# Editing a minibinder against an Ectothiorhodospira invasion associated locus B family protein

Target sequence: MVSGLAAMALLMLPWGASANEPTRTTHQDWQSVCLEVEGTERCQIQQTLEMDGAEGRGPAMQVNIRDMRDGTRIIEVLLPLGLDLRAGIVMQVDDGDEYNAPFLTCFEQGCLTARTLDPELEEAMRAGTNMRVGFRPFNSEQILVADVSLMGFTAASREIK

Starting binder: MFIFLNELYFKDEDLLEDFEEIFEEFKENASEGVKVEFFKENEKYVEIQFSSKDKEDLFKAAIKLQELVQEFPEDDDDEGPYAVNKFYDVED

All structures and binding outcomes here are computed predictions, not measurements.

## F59Y/Y82W

With F59Y/Y82W, predicted affinity increases over the starting binder, and this variant becomes the baseline.

Binder Phe59, in helix 2, rests against target Ile74, Glu76, Leu104 and Leu112. Tyr59 keeps these contacts, adds target Met12 and Met68, and hydrogen-bonds to Glu76. Tyrosine plausibly suits this spot because it offers a ring to the hydrophobic side chains and a hydroxyl to the acid among them. In binder strand 4, Trp82 lies against target Arg86 as Tyr82 did, with a broader aromatic face. Either edit could account for the gain.

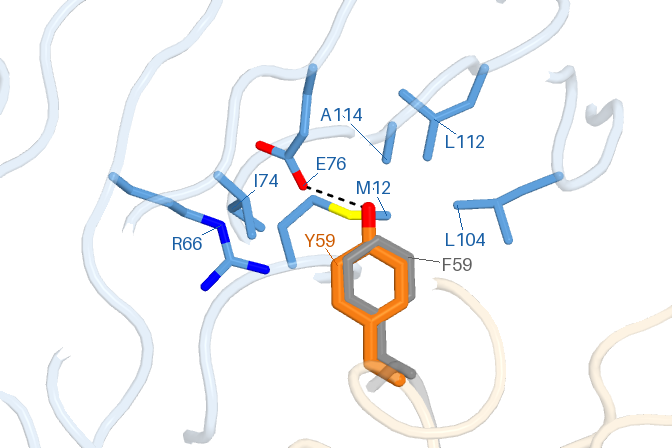
F59Y near target Ile74, Glu76, Leu104 and Leu112, with the old side chain gray, the new one orange and target residues blue. Throughout, dashed lines are the polar contacts of just the one model drawn; some don't hold up in repeat predictions, and the text doesn't count them.

## D54F/Y59L

The predicted effect of D54F/Y59L on binding is detrimental, so the baseline stands.

The variant has no reliable pose, leaving only the old contacts to reason from. Phenylalanine cannot replace the salt bridge from binder loop residue Asp54 to target Arg69. Leucine lacks both the ring of binder Tyr59 and its hydroxyl for target Glu76. Either loss could matter.

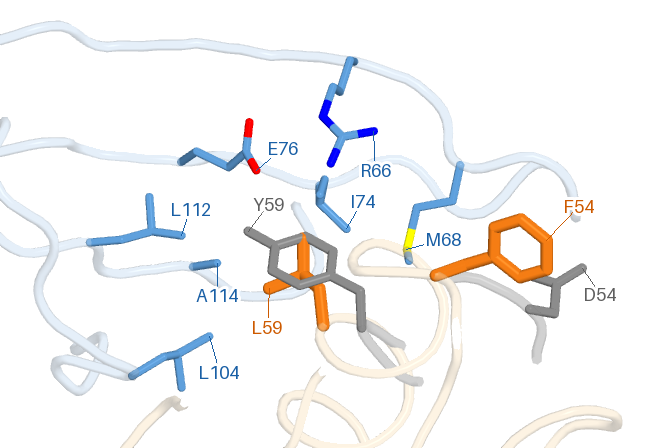
Y59L and D54F, with target Met68, Ile74, Glu76 and Leu104.

## E56D/E67T

For E56D/E67T, the computed result is a gain in binding over the baseline, and both edits are carried forward.

Both sit in binder helix 2. Asp56 is shorter than Glu56 but keeps the salt bridge to target Arg69, the hydrogen bond to its backbone and the contact with target Met68. Binder Glu67 lay against target Arg115 and hydrogen-bonded to Thr116, whereas Thr67 only grazes target Pro102.

Elsewhere, binder Gln66 and Gln70 gain hydrogen bonds to the backbones of target Phe103 and Ala87, respectively, while binder Asp57 loses its salt bridge to Arg69. The shorter side chains may let the helix settle differently, though their separate contributions are unknown.

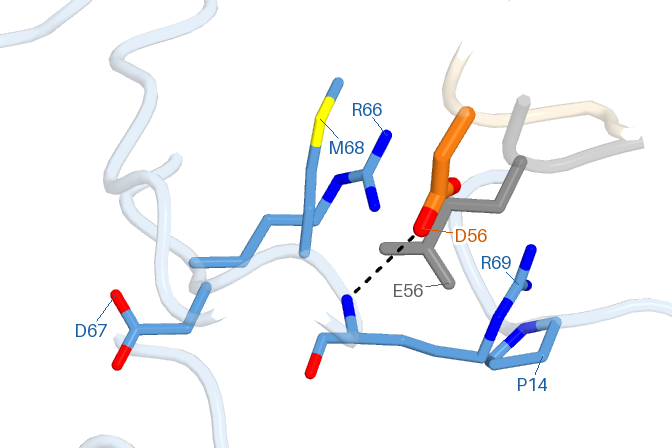
E56D beside target Arg66, Met68 and Arg69.

## D56V/I63L

D56V/I63L gives a much looser predicted binder than the baseline and is set aside.

No dependable pose emerges. Valine at binder position 56 can form no salt bridge with target Arg69. Further along helix 2, Ile63 fits against target Leu104, Ala114 and Arg115, and leucine keeps the hydrophobicity but branches differently. Losing the charge is the more obvious suspect, but a poorer fit at 63 is also possible.

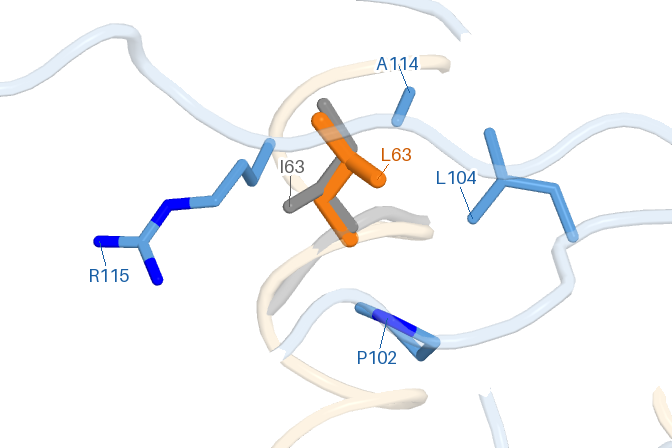
I63L laid onto the baseline pose, near target Pro102, Leu104, Ala114 and Arg115.

## Q66M

Following Q66M, modelled affinity rises, making this the new baseline.

Binder Gln66, in helix 2, contacts target Pro102 and Leu104 and hydrogen-bonds to the Phe103 backbone. Met66 gives up that bond and keeps the packing. Since this edit comes alone, it suggests that a flexible, nonpolar side chain suits the proline and leucine surface better than an amide, even one with a hydrogen-bond partner.

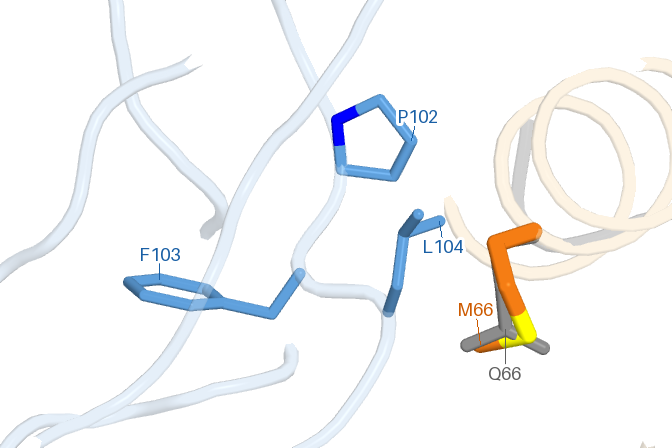
Q66M against target Pro102, Phe103 and Leu104.

## F87R/D89F

The effect of F87R/D89F on predicted binding is favorable, and the pair joins the baseline.

In binder strand 4, Phe87 packed against target Leu104 and Thr105, and Asp89 just brushed target Trp15. Neither replacement makes a lasting target contact. However, binder Lys60 now touches and hydrogen-bonds to target Thr72. Binder Asn85 exchanges its bonds to the target backbone at Leu104 and Thr105 for a new hydrogen bond to Thr105. The benefit may be indirect, as the edited residues' own contacts do not explain it.

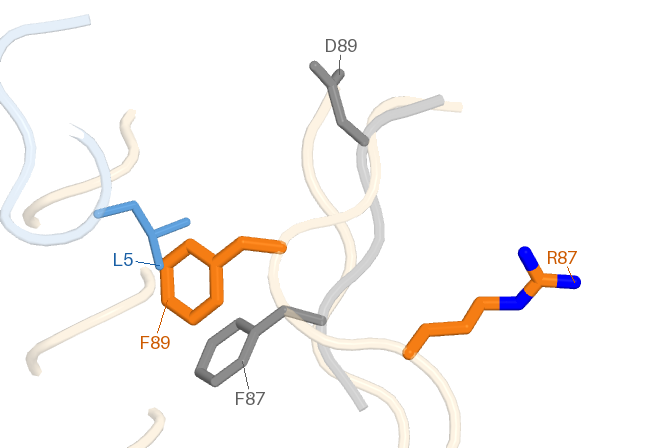
F87R and D89F, with the old binder laid onto the new pose and target Leu5 drawn.

## F4L

For F4L, binding is predicted to fall far below the baseline, and Phe4 stays.

This residue, in binder strand 1, is marginal to the interface: phenylalanine skims target Leu104, and leucine skims Leu104 and Thr105. Yet binder Lys60 loses target Thr72, and binder Tyr59 trades target Ala114 for Leu112. Perhaps the ring supports the binder's own fold and thereby positions helix 2.

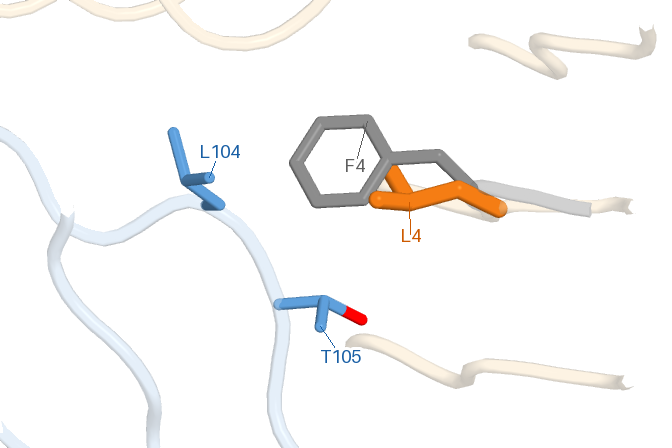
F4L near target Leu104 and Thr105, with the old binder laid onto the new pose.

## V84F/Y88M

V84F/Y88M is expected to bind much more loosely than the baseline, so neither edit is kept.

Both positions are in binder strand 4. Neither valine nor phenylalanine at 84 holds a target contact. Binder Tyr88 lies on target Thr105 and Phe107, while Met88 contacts Leu104 and Thr105 instead. Losing the aromatic contact with Phe107 may be costly, although added bulk at 84 could also disturb the binder.

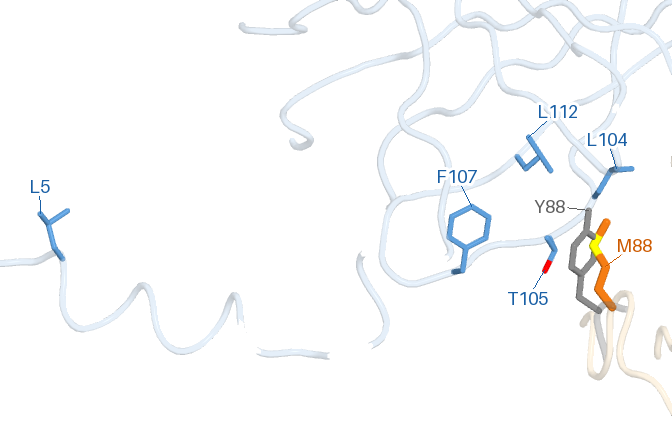
Y88M near target Leu104, Thr105, Phe107 and Leu112.

## G80D

With G80D, computed affinity decreases, and the baseline is unchanged.

Binder Gly80, in a loop, hydrogen-bonds through its backbone to target Arg86. An aspartate might seem a natural partner for that arginine, but Asp80 makes no persistent target contact. The pose shifts, breaking the hydrogen bonds from binder Lys60 to target Thr72 and binder Asn85 to target Thr105. Glycine probably permits a loop shape that aspartate adopts less readily.

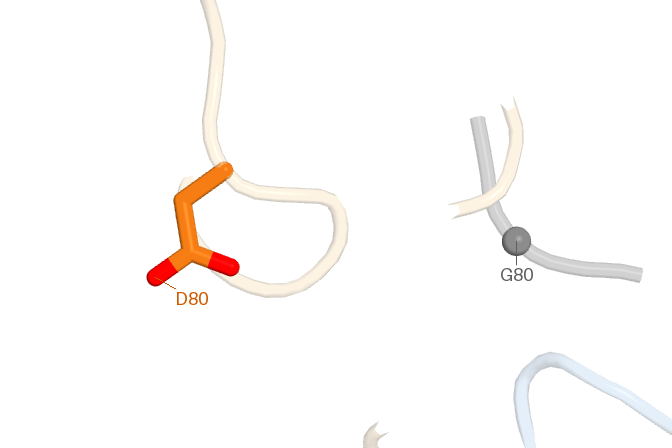
G80D, with the old binder laid onto the new pose and no target residue close enough to draw.

## I63H/Q70N

The modelled effect of I63H/Q70N is strongly detrimental to binding, and the pair is dropped.

The variant cannot be placed with confidence. In binder helix 2, histidine puts a polar ring where Ile63 meets target Leu104, Ala114 and Arg115. Binder Gln70 touches target Pro102 and hydrogen-bonds to the Ala87 backbone, which the shorter asparagine may not reach. As with I63L, a second edit obscures the role of position 63.

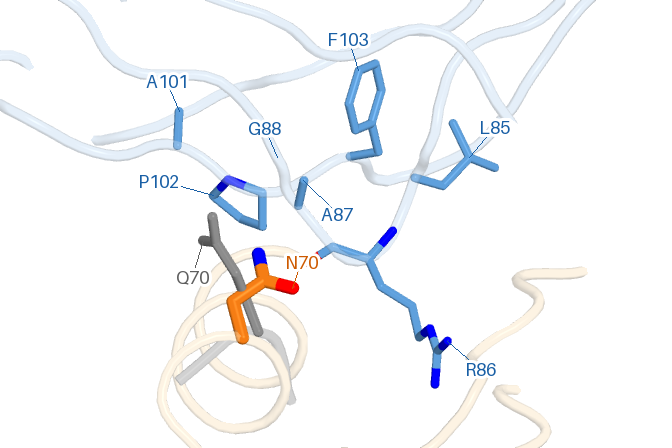
Q70N laid onto the baseline pose, near target Arg86, Ala87 and Pro102.

## K55A/D56E

For K55A/D56E, the prediction is a large loss of binding, so the baseline holds.

Binder position 55, in helix 2, has no stable target contact as lysine or alanine. Glu56 restores the starting residue and retains Asp56's contacts with target Met68 and Arg69. Elsewhere, binder Lys60 loses target Thr72, and binder Tyr59 leaves target Ala114 for Ile74, Glu76 and Leu112. The longer acid might displace the helix, which would fit the earlier gain with E56D/E67T, but K55A could also be responsible.

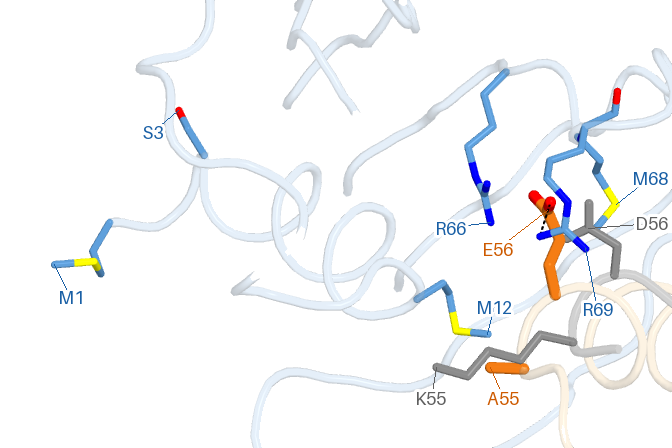
D56E and K55A, with target Met12, Arg66, Met68 and Arg69.

## Y88M

Y88M alone gives a far looser modelled binder than the baseline, and Tyr88 is retained.

Binder Met88 only grazes target Leu104 and Thr105 and misses Phe107. Nearby, binder Asn85 loses its hold on Thr105. The edit is thus enough for a large predicted loss without V84F. A broad ring seems to cover this target strand in a way that a flexible chain does not.

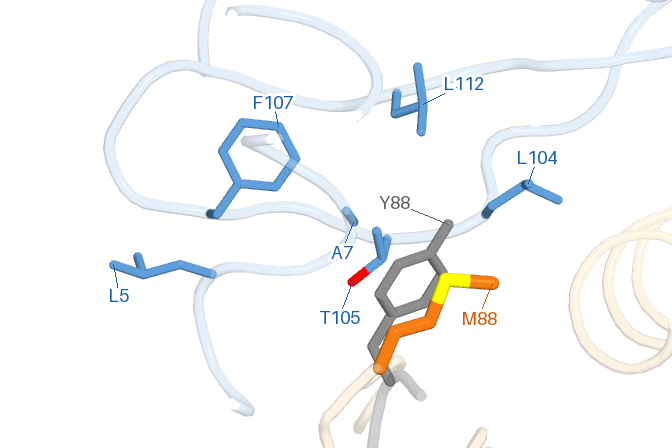
Y88M on its own, near target Leu104, Thr105 and Phe107.

## D54K/N85I

After D54K/N85I, predicted affinity drops sharply, and neither edit is adopted.

There is no trustworthy pose. Lysine replaces the binder loop's acidic partner for target Arg69 with a like charge, which should repel it. In binder strand 4, isoleucine lacks the amide that Asn85 offers target Thr105. Both changes are plausible causes.

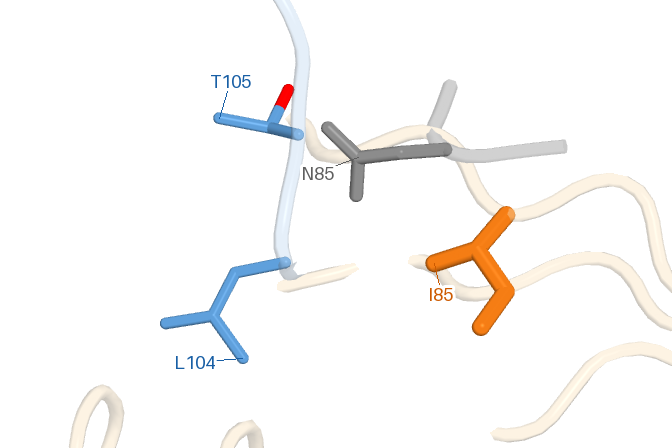
N85I laid onto the baseline pose, beside target Leu104 and Thr105.

## K55R/K60E

The effect of K55R/K60E on computed binding is very unfavorable, leaving the baseline in place.

Binder Arg55, like Lys55, has no consistent target partner. Binder Lys60, also in helix 2, forms a salt bridge with target Asp70, hydrogen-bonds to Thr72 and lies against Met68. Glu60 keeps Met68 and bonds to the target's Arg69 backbone, but loses Asp70 and Thr72. The pose shifts, and binder Asp56 and Tyr59 both leave Met68. Placing an acid near Asp70 is a likely contributor.

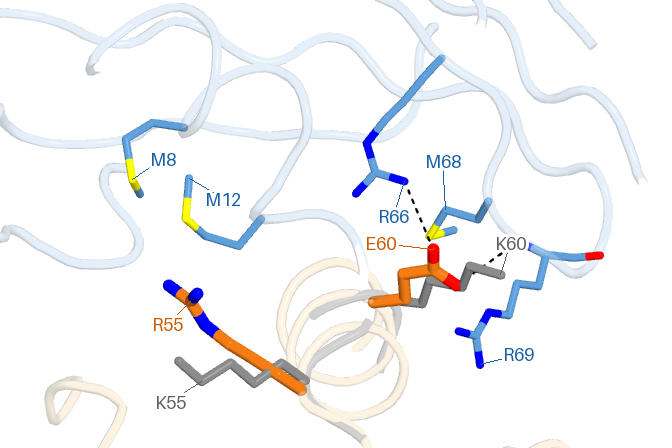
K60E and K55R near target Arg66, Met68 and Arg69, with the old binder laid onto the new pose.

## D56R/N85I

For D56R/N85I, the computed result is a steep loss in binding, and the variant is discarded.

Its pose is too uncertain to read contacts from. Binder Arg56 would present a positive charge to target Arg69, while binder Ile85 again lacks a polar side chain for target Thr105. Both N85I variants also reverse a charge facing Arg69, so the cost of N85I itself remains unknown.

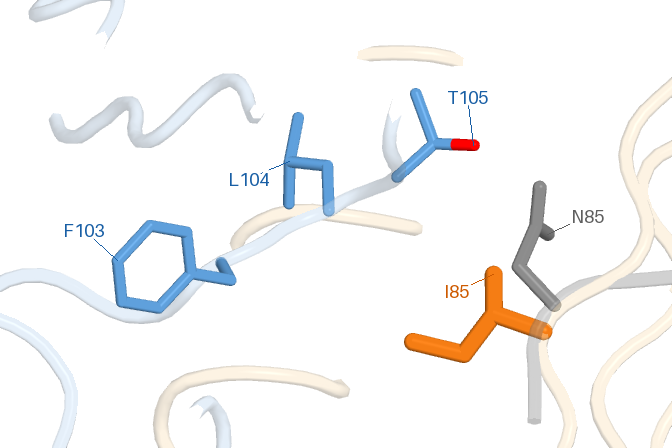
N85I laid onto the baseline pose, near target Phe103, Leu104 and Thr105.

## A62S/F89L

A62S/F89L is predicted to bind far less tightly than the baseline and is not carried forward.

Binder position 62, in helix 2, only brushes target Leu104 as either alanine or serine. Position 89, in strand 4, stays clear of lasting target contact. Even so, binder Lys60 loses its hydrogen bond to target Thr72, and binder Asn85 and Tyr88 lose interactions with target Thr105. Serine's lower helix propensity or altered packing within the binder could be involved, but direct contacts offer no explanation.

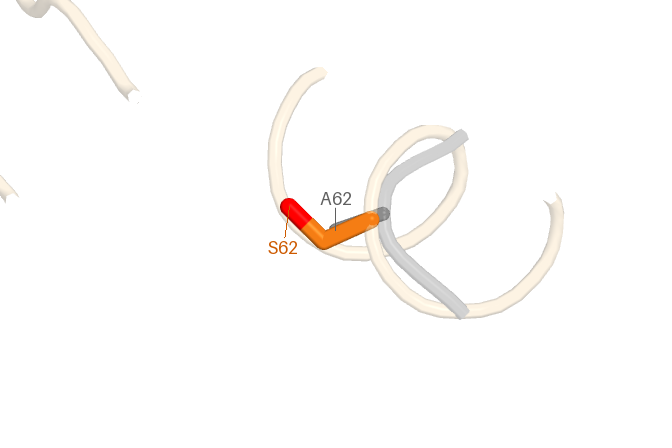
A62S, with no target residue close enough to draw.

## D56V/F89V

With D56V/F89V, expected affinity decreases greatly, so the baseline stays.

No convincing pose is found. Valine again removes the binder's charge at 56, opposite target Arg69, this time with binder Ile63 intact. That strengthens the case for an acid here, although shrinking binder Phe89, which has no sustained target contact, may add an indirect cost.

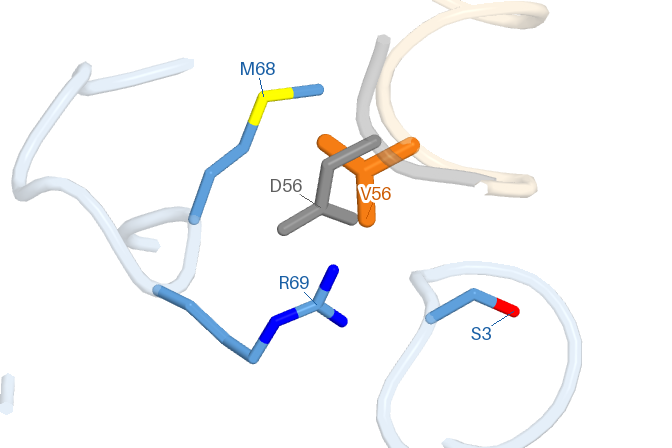
D56V laid onto the baseline pose, beside target Met68 and Arg69.

## K60Y/Y88M

The predicted effect of K60Y/Y88M on binding is heavily detrimental, and both edits are left behind.

Binder Tyr60 still touches target Met68 but loses the lysine's links to Asp70 and Thr72. Binder Met88 holds no target contact, and binder Tyr59 slips off target Met68 and Ala114. Because Y88M already causes a large predicted loss alone, this result says little about K60Y itself.

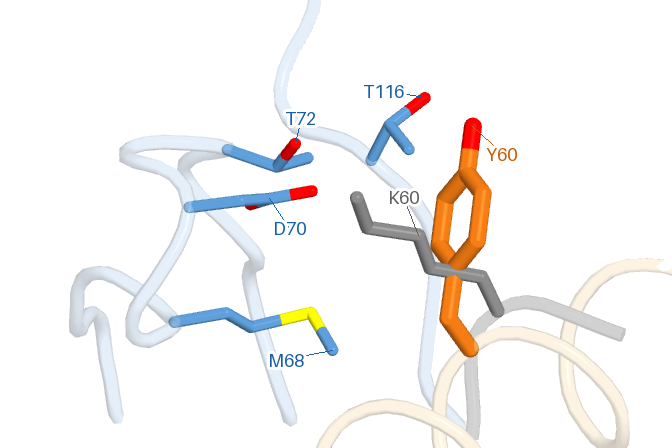
K60Y near target Met68, Asp70 and Thr72.

## What the predictions favor

The best design carries E56D/F59Y/Q66M/E67T/Y82W/F87R/D89F. It is predicted to bind far better than the starting binder, with a confidently modelled interface.

Final binder: MFIFLNELYFKDEDLLEDFEEIFEEFKENASEGVKVEFFKENEKYVEIQFSSKDKDDLYKAAIKLMTLVQEFPEDDDDEGPWAVNKRYFVED

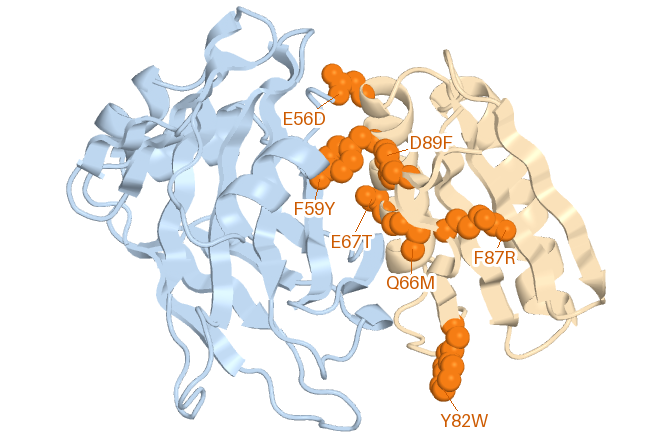
The whole final complex, with the target pale blue, the binder pale orange and side chains that differ from the start as orange spheres.

Around the target's Arg69 and Asp70 loop, the predictions favor complementary charges: binder Asp54 and Asp56 for the arginine, and Lys60 for Asp70 and nearby Thr72. Along binder helix 2, they favor hydrophobic side chains facing target Pro102, Leu104 and Ala114, supplied by Tyr59, Ile63 and Met66. Tyr59 adds a hydroxyl for target Glu76, and binder Gln70 reaches the target's Ala87 backbone.

Beyond the helix, the favored binder has Gly80 and aromatic Trp82 at target Arg86, polar Asn85 at target Thr105, and aromatic Tyr88 across Thr105 and Phe107. Single edits directly support the choices of Met66, Gly80, Tyr88 and Phe4, while the other preferences rest on paired edits and modelled contacts.

The predictions argue against removing or reversing the charges facing the Arg69 loop, replacing the ring at binder position 88 with methionine, or putting aspartate at 80. They also counsel care with residues that hardly meet the target, such as binder Phe4 and possibly Phe89, which may help hold the contacting side chains in place.